Interviewer: What surface of the target does this binder cover?

Designer: A helical patch on a DUF4286 domain-containing protein from the Bacteroidota/Chlorobiota group. The structures and outcomes we discuss come from a computer model, so they are plausible predictions that no measurement has verified.

Interviewer: The target sequence is: MKIIYNVTVSIDHDVQAEWLTWMKVDHIPAVLATGCFLEAKLSKILAEESGGLAYSIQYLCQDADTLEMYQEKHAPELQNIHHAKYLGKYAAFRTILRVEEVFKK

The starting binder, a nanobody of 115 residues, is: EVQLVESGGGLVQAGESLRLSCAASGSTSGIGAMGWYRQPPGKQREGVAAILDNGKTVYAESVKGRFAISKANAKNTVYLQMNSLRPEDTAVYYCKVYRGGGSYWGQGTQVTVSS

Backbone model:
Amino acid sequence: MKIIYNVTVSIDHDVQAEWLTWMKVDHIPAVLATGCFLEAKLSKILAEESGGLAYSIQYLCQDADTLEMYQEKHAPELQNIHHAKYLGKYAAFRTILRVEEVFKK
Amino acid sequence: EVQLVESGGGLVQAGESLRLSCAASGSTSGIGAMGWYRQPPGKQREGVAAILDNGKTVYAESVKGRFAISKANAKNTVYLQMNSLRPEDTAVYYCKVYRGGGSYWGQGTQVTVSS
């Protein structure tokens, strides 16, 4: 069963544009280059309550074993890079989802 | 180890074009993405463009529509076509590759755009 590794990031206004560029051209490509994920979707969260500065990155993984390998072998370094670059300017929340069904029209 | 050789930098006038090349050699199996970064004078290194294994390209907003990243088929070579160059594009440009478990940087090539 496919797994979605969702990372929700709240990012400070003063670095948001720089952070978004870095996510697109560096960090997400680096995560995908581990070979653990089939795709990534970067989305701006459209909610007035969030202040408009929150994003979701959904990484699609083929199974739970592959996600576990990513978490063991790759995640510490990649998360440390993000943390070191944006220390004190972001918060992140992670949710692991199992895909139960895909509906298409 | 992956070795990266960059070329194509130089001095040009505003509005002109340059094409950068980066060839990867050594242990190149497992390269999952390649990209270009730049470091403007007195600023931090910033991402410019990346190309994934599946051919998808991504760009910094400041270069979108002017720069194009591409790769040679079945080659470990990435290109950056830079059109309509501006003085603010002046920087040392670095190639970067992502290979599972790590990343590798080139030594950089200077691009200087005079007004």
């Amino acid at each position: 069963m496919k797994i979605i590794y969702n990372v929700t990031v709240s990012i400070d206004h003063d670095v948001q544009a720089e952070w978004l560029t870095w996510m697109k051209v560096d960090h997400i490509p680096a995560v995908l280059a581990t070979g653990c994920f089939l795709e990534a979707k970067l989305s701006k969260i459209l909610a007035e309550e969030s202040g408009g500065l929150a994003y979701s990155i959904q990484y699609l993984c083929q199974d739970a074993d592959t996600l576990e390998m990513y978490q063991e072998k790759h995640a510490p370094e990649l998360q440390n890079i993000h943390h070191a670059k944006y220390l004190g300017k972001y918060a992140a929340f992670r949710t692991i989802l199992r895909v139960e069904e895909v509906f298409k029209k | 180890e992956v070795q990266l050789v960059e070329s194509g930098g130089g001095l040009v006038q505003a509005g002109e074009s340059l094409r950068l090349s980066c060839a990867a050699s050594g242990s190149t199996s497992g390269i999952g993405a390649m990209g270009w970064y730049r470091q403007p004078p007195g600023k931090q290194r910033e991402g410019v463009a990346a190309i994934l294994d599946n051919g998808k390209t991504v760009y910094a907003e400041s270069v979108k529509g002017r720069f194009a990243i591409s790769k040679a088929n079945a080659k470990n070579t990435v290109y950056l076509q830079m059109n309509s160059l501006r003085p603010e594009d002046t920087a040392v440009y670095y190639c970067k590759v992502y290979r599972g478990g790590g990343s590798y940087w080139g030594q950089g090539t200077q691009v200087t755009v005079s007004s």

Numbering runs sequentially along each chain, with no antibody scheme. How do the two meet?

Designer: The binder's framework Tyr37 and CDR3 Tyr98 hydrogen-bond to target Asp26, and CDR3 Lys96 forms a salt bridge with it. Tyr98 also rests on target Ala30 and Ala33. From CDR2, Ala50 and Val58 lie against target Val25, and Leu52 against target Pro29. Each step changes the binder and is compared with the best design so far, the reference.

Interviewer: I only have budget for variants predicted to improve binding. Does Y98F qualify?

Designer: It qualifies; predicted binding goes up greatly. Phe98 gives up the hydrogen bond to target Asp26 and the contact with target Ala33, and lies across target Asp26, Pro29 and Ala30. This largely nonpolar spot probably suits a plain ring, which has no hydroxyl to strip of water. This becomes the reference.

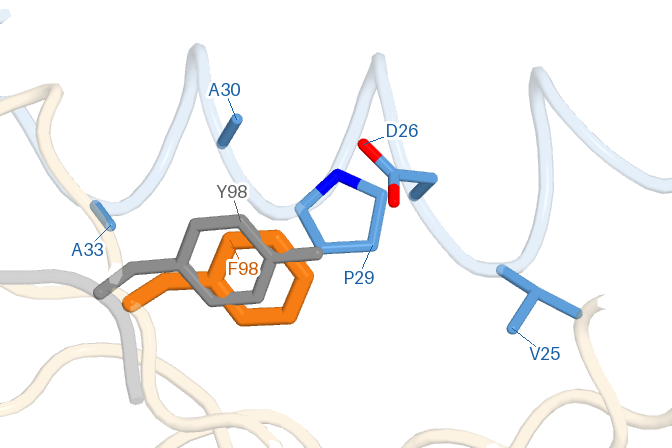
Y98F beside target Asp26, Pro29, Ala30 and Ala33, with the old side chain gray, the new one orange and target residues blue. The close-ups each come from a single predicted structure, whose polar contacts are dashed; only those that persist from model to model count as bonds in the text.

Interviewer: Does G30A show enhanced predicted affinity over the reference?

Designer: No, diminished. Gly30 in CDR1 grazes target Ala33, while the alanine makes no lasting contact. The loop may need glycine's flexibility.

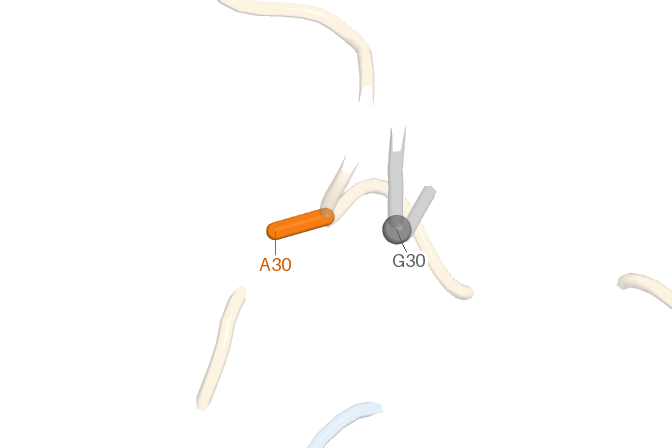
G30A, with no target residue close enough to draw.

Interviewer: Is G30T+A33Q predicted to be a stronger or weaker binder?

Designer: Much weaker. In the reference, these CDR1 residues only skim the target, Gly30 at target Ala33 and the binder's Ala33 at target Pro29. The model cannot place the variant reliably. Larger side chains may crowd this edge, but I can't separate their effects.

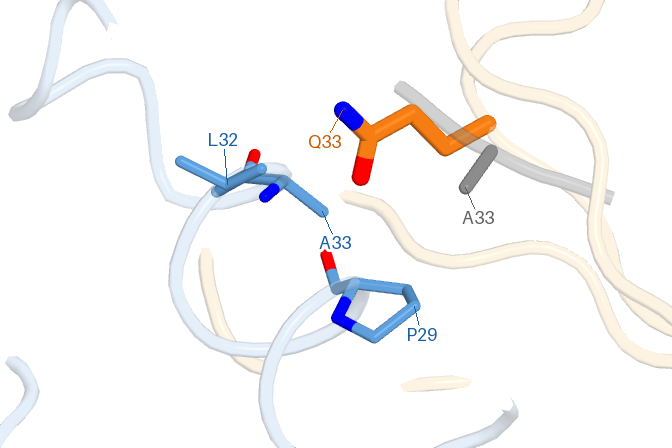
A33Q near target Pro29, Leu32 and Ala33.

Interviewer: Does F98L earn a place in the budget?

Designer: It doesn't; predicted binding goes down. Leucine keeps target Pro29 and Ala30 but loses the packing against Asp26. Being hydrophobic seems insufficient here without the ring's broad, flat face.

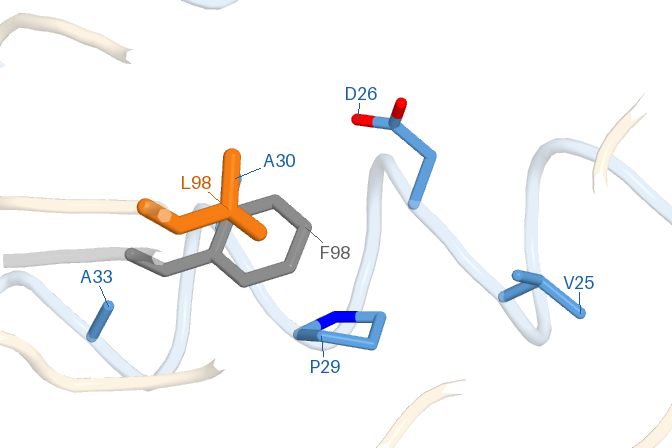
F98L near target Asp26, Pro29 and Ala30.

Interviewer: Is affinity expected to be enhanced with K96R+F98Y?

Designer: No, greatly diminished. The changes alter the salt bridge to target Asp26 and the ring beside it, and no dependable pose emerges. Tyrosine has already fared worse than phenylalanine, but this pair doesn't reveal arginine's share.

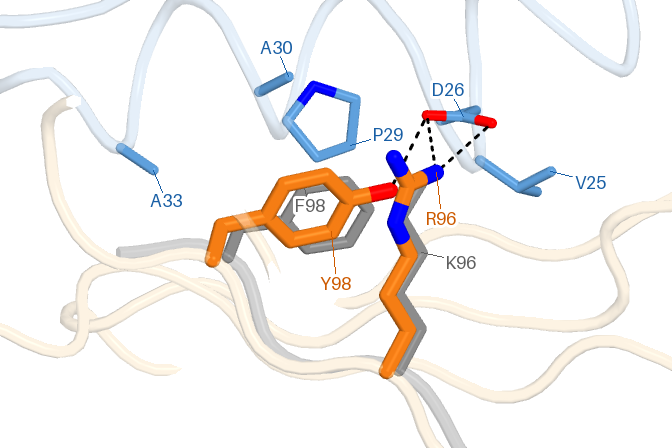
K96R+F98Y around target Asp26, Pro29 and Ala30.

Interviewer: Does L52I+R99T come out stronger or weaker?

Designer: Stronger, by prediction. Ile52 rests on target Pro29, as leucine does. In CDR3, Arg99 has no stable contact, whereas Thr99 brushes target Ala33. Isoleucine's shape may fit better, or the shorter threonine may help the loop settle; the contacts don't decide it. Both changes enter the reference.

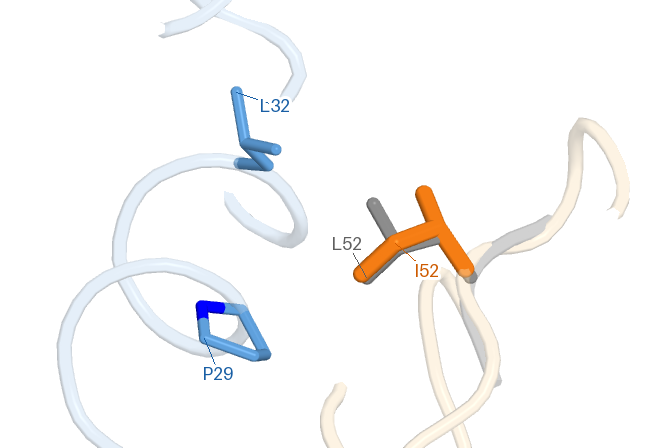
L52I beside target Pro29 and Leu32.

Interviewer: Would V58F+F98G qualify for my budget?

Designer: It wouldn't; predicted binding drops sharply. In the reference, Val58 fits against target Lys24 and Val25, and Phe98 covers Asp26, Pro29 and Ala30. The variant has no convincing placement. Glycine removes that cover altogether, and a ring at 58 may be too bulky.

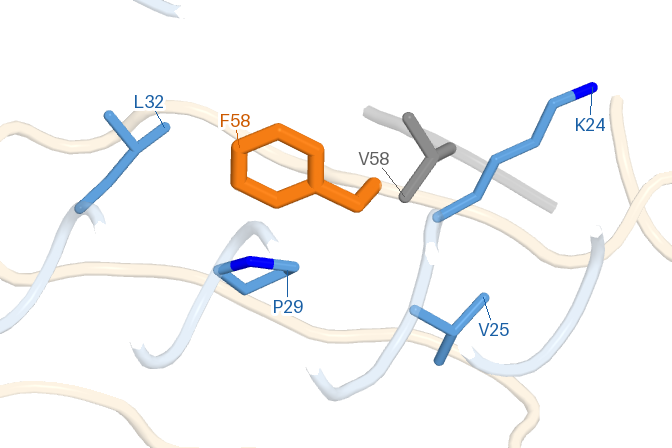
V58F near target Lys24, Val25, Pro29 and Leu32.

Interviewer: Does G100V enhance modelled affinity?

Designer: No, it diminishes it. The backbone of Gly100, in CDR3, hydrogen-bonds to the backbone of target Ala33 and to target His74. Valine gains packing on target Thr34 but loses both bonds, perhaps because a side chain branched so near the backbone shifts the loop.

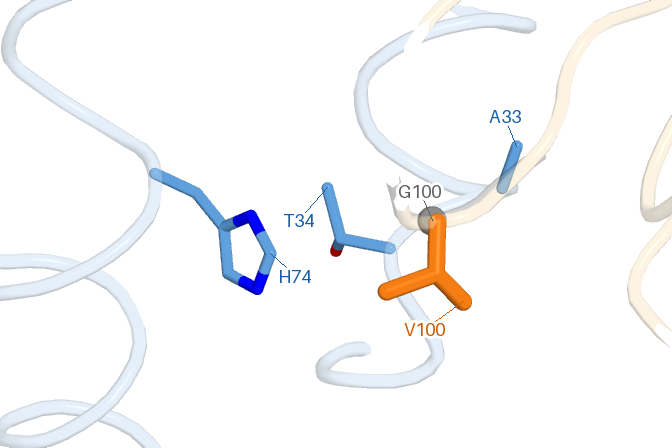
G100V beside target Ala33, Thr34 and His74.

Interviewer: Stronger or weaker for A33V+F98I?

Designer: Far weaker, in the model. The binder's Ala33 grazes target Pro29, where Phe98 also packs, and with both replaced the pose is uncertain. Losing the ring is a plausible cause, given the leucine result, though valine could add crowding.

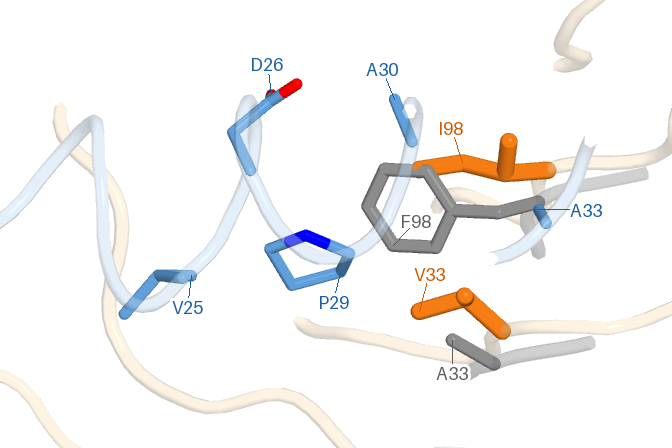
A33V+F98I near target Asp26, Pro29, Ala30 and Ala33.

Interviewer: Is F98Y+G100D worth the budget?

Designer: It isn't; predicted binding falls steeply. Tyr98 keeps the ring's packing and adds a hydrogen bond to the backbone of target Val25. Asp100 leans on target Thr34 but loses glycine's bonds to target Ala33 and His74. The new bond apparently doesn't make up for those losses and the cost of bringing polar groups into the interface.

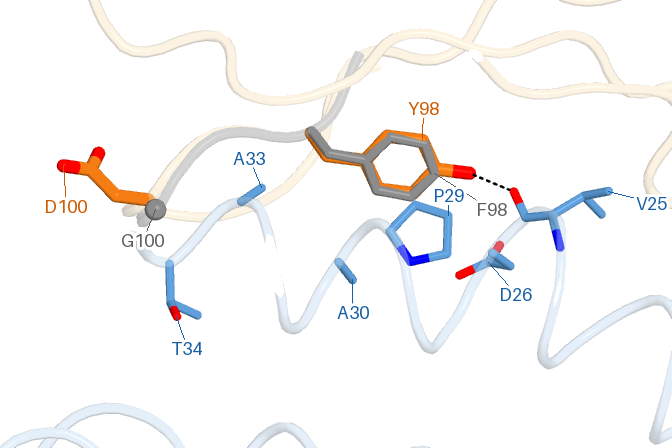
F98Y+G100D with target Val25, Asp26, Pro29, Ala30, Ala33 and Thr34.

Interviewer: Does Y59H+G100K show enhanced affinity?

Designer: No, the prediction is comparable. Position 59 in CDR2 loses its light touch on target Val25. Lys100 keeps the backbone bond to target Ala33 and gains packing on Thr34, but drops the bond to His74. Gains and losses may cancel, and the reference stays.

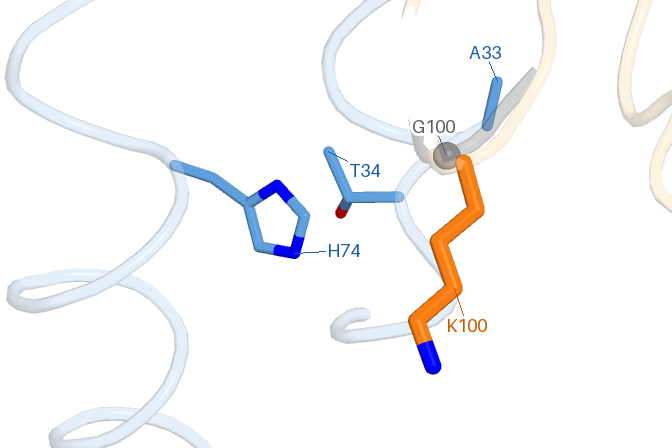
G100K beside target Ala33, Thr34 and His74.

Interviewer: Is A50M+V58I a stronger or weaker binder?

Designer: It is predicted to be much weaker. Ala50 and Val58 both sit against target Val25, and enlarging them together leaves no trustworthy pose. I suspect there is too little room around that valine.

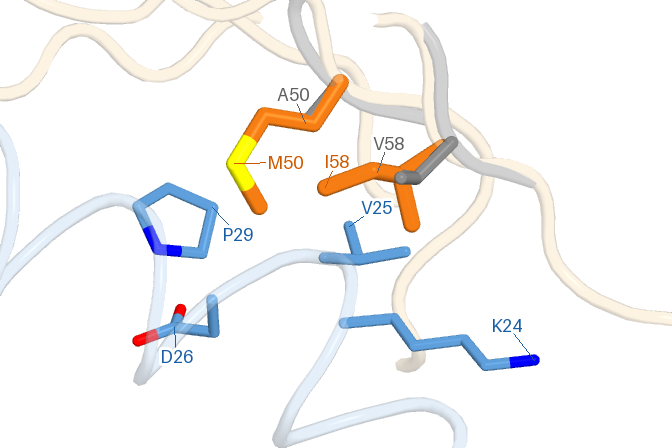
A50M+V58I laid onto the earlier design's pose, near target Lys24, Val25, Asp26 and Pro29.

Interviewer: Does K96Y+F98L make the budget?

Designer: It doesn't; computed binding goes far down. Tyrosine lacks the charge for the salt bridge to target Asp26, and leucine alone already loses the packing there. The model finds no secure placement, plausibly because two contacts with that aspartate go at once.

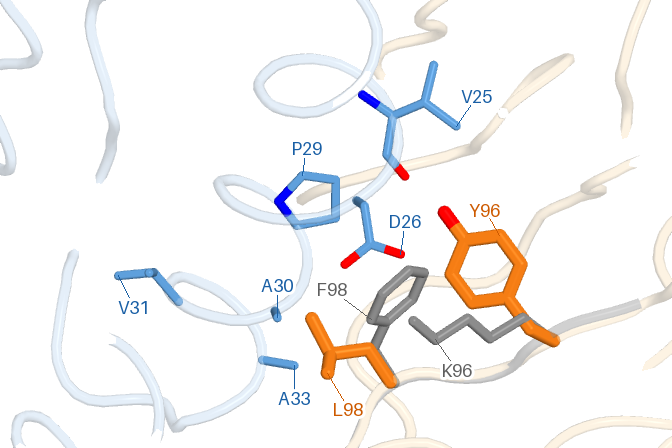
K96Y+F98L laid onto the earlier design's pose, around target Asp26, Pro29 and Ala30.

Interviewer: Does K96R on its own enhance predicted affinity?

Designer: No, it diminishes it. Arginine still forms the salt bridge with target Asp26, so the contacts don't explain the loss. Its wider charged end may fit less comfortably than lysine's.

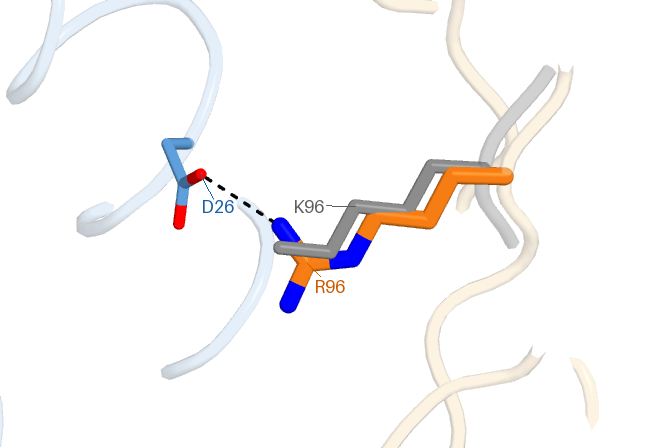
K96R beside target Asp26.

Interviewer: Is A33M+T99F expected to bind more strongly or more weakly?

Designer: Far more weakly. In the reference, the binder's Ala33 just reaches target Pro29, and Thr99 just reaches target Ala33. With two bulky replacements, the pose is unresolved. A light contact need not mean there is space to fill.

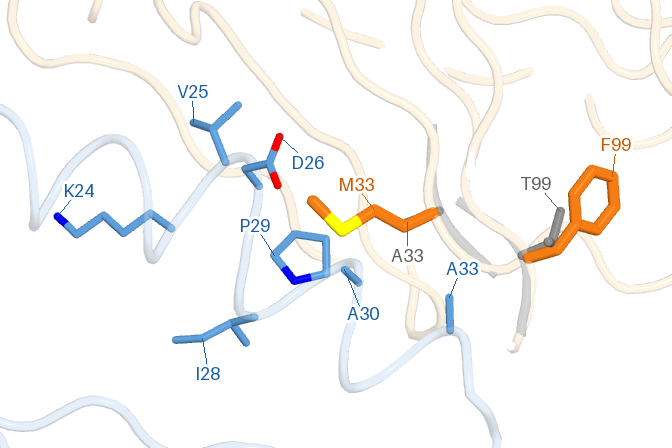
A33M+T99F laid onto the earlier design's pose, near target Val25, Pro29, Ala30 and Ala33.

Interviewer: Can I spend the budget on K56H+G100A?

Designer: You can; predicted binding goes up. Neither lysine nor histidine at 56, in CDR2, holds a contact with the target. Ala100 keeps both backbone hydrogen bonds, to target Ala33 and His74, and adds packing on Thr34. That is an appealing explanation, though no variant separates it from His56. Both changes join the reference.

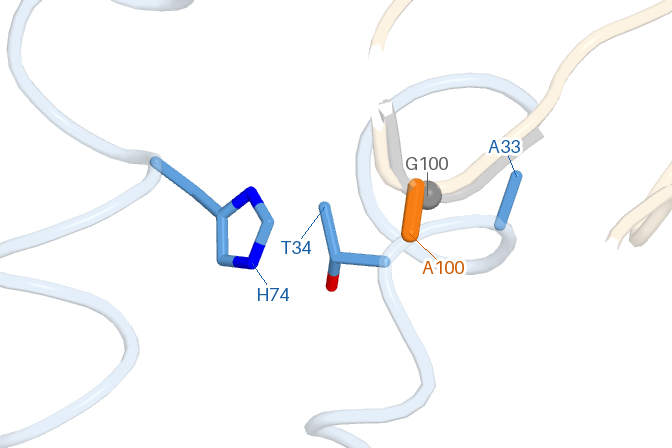
G100A beside target Ala33, Thr34 and His74.

Interviewer: Is modelled affinity enhanced by G32I+Y59R?

Designer: No, greatly diminished. Ile32 in CDR1 turns glycine's glancing contact with target Ala33 into packing, and Arg59 skims target Val25 as tyrosine does. The binder's Lys64 also no longer sits near the like charge of target Lys24. None of this explains the loss; the loop may depend on glycine at 32.

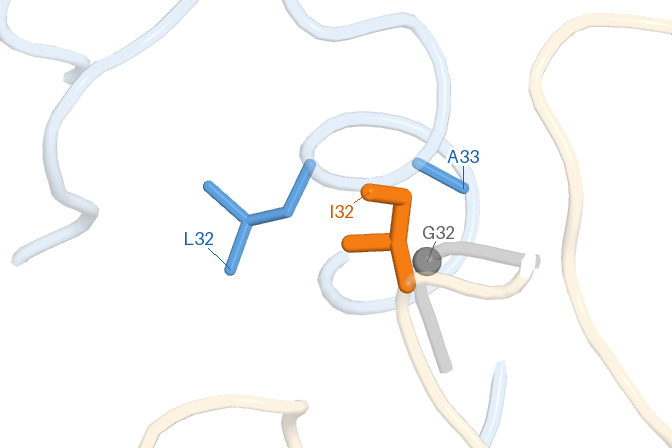
G32I near target Leu32 and Ala33.

Interviewer: Is K96E stronger or weaker than the reference?

Designer: Much weaker, by prediction. It replaces the positive partner of target Asp26 with a negative charge, and the model no longer settles on a pose. The salt bridge has probably given way to repulsion.

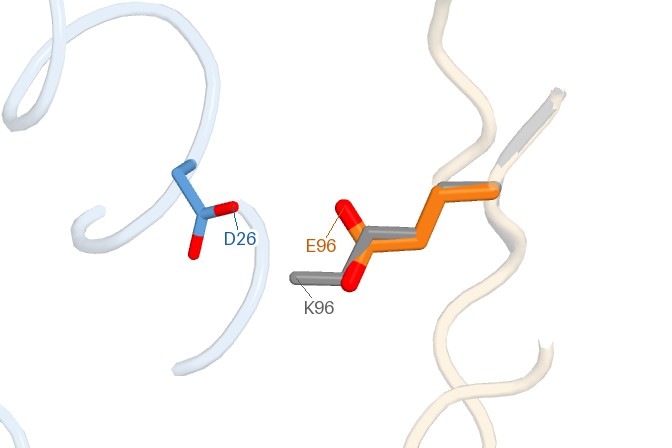
K96E laid onto the earlier design's pose, beside target Asp26.

Interviewer: Does V58I+T99H qualify for the budget?

Designer: It doesn't; predicted binding goes down a long way. Ile58 keeps target Lys24 but loses Val25. His99 brushes target Ala33 as threonine does, yet neighboring Ala100 loses its backbone bond to that residue and its packing on Thr34. Either change could be shifting the binder's fit.

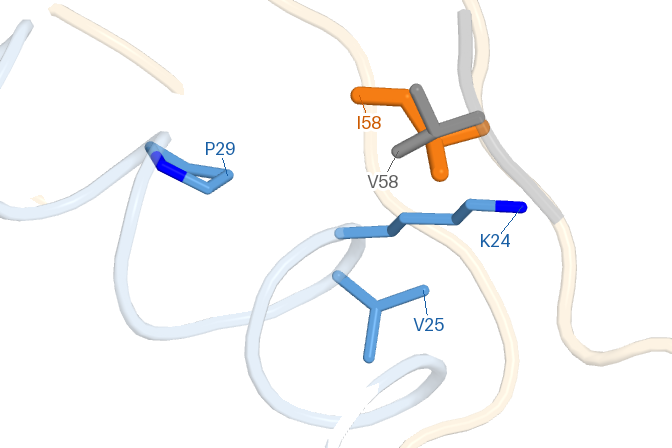
V58I near target Lys24, Val25 and Pro29.

Interviewer: Which design is best overall?

Designer: The one carrying L52I+K56H+Y98F+R99T+G100A. It is predicted to bind far better than the start, with a confidently modelled interface.

Its sequence is: EVQLVESGGGLVQAGESLRLSCAASGSTSGIGAMGWYRQPPGKQREGVAAIIDNGHTVYAESVKGRFAISKANAKNTVYLQMNSLRPEDTAVYYCKVFTAGGSYWGQGTQVTVSS

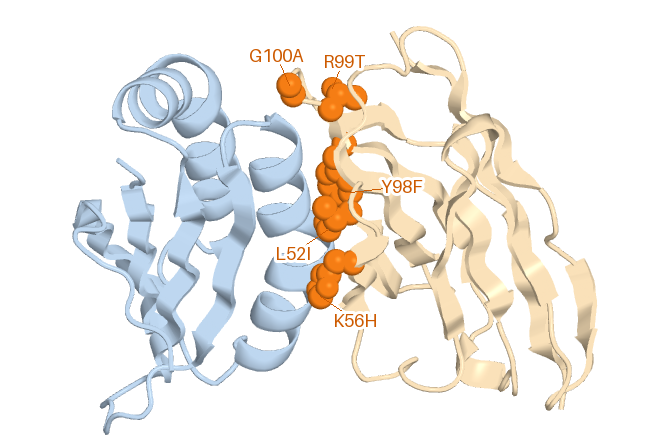
The whole final complex, with the target pale blue, the binder pale orange and side chains that differ from the start as orange spheres.

Interviewer: What does this target want from a binder?

Designer: The predictions favor surrounding target Asp26 with Tyr37's hydrogen bond, Lys96's salt bridge and Phe98's ring, which also covers target Pro29 and Ala30. Lysine does better than arginine or glutamate at 96, and phenylalanine better than tyrosine or leucine at 98.

Around that center, they favor compact nonpolar side chains: Ala50 and Val58 on target Val25, and Ile52 on target Pro29 and Leu32. At 100, they favor a small residue that reaches target Thr34 while its backbone stays bonded to target Ala33 and His74.

They argue against negative charge facing Asp26, removing the ring at 98, and valine at 100. Added bulk at binder positions 30, 32, 33, 50 and 58 also fares poorly, as does swapping Thr99 for a ring, though most of that evidence comes from paired changes. On this surface, a new contact seems to help only if the existing fit survives.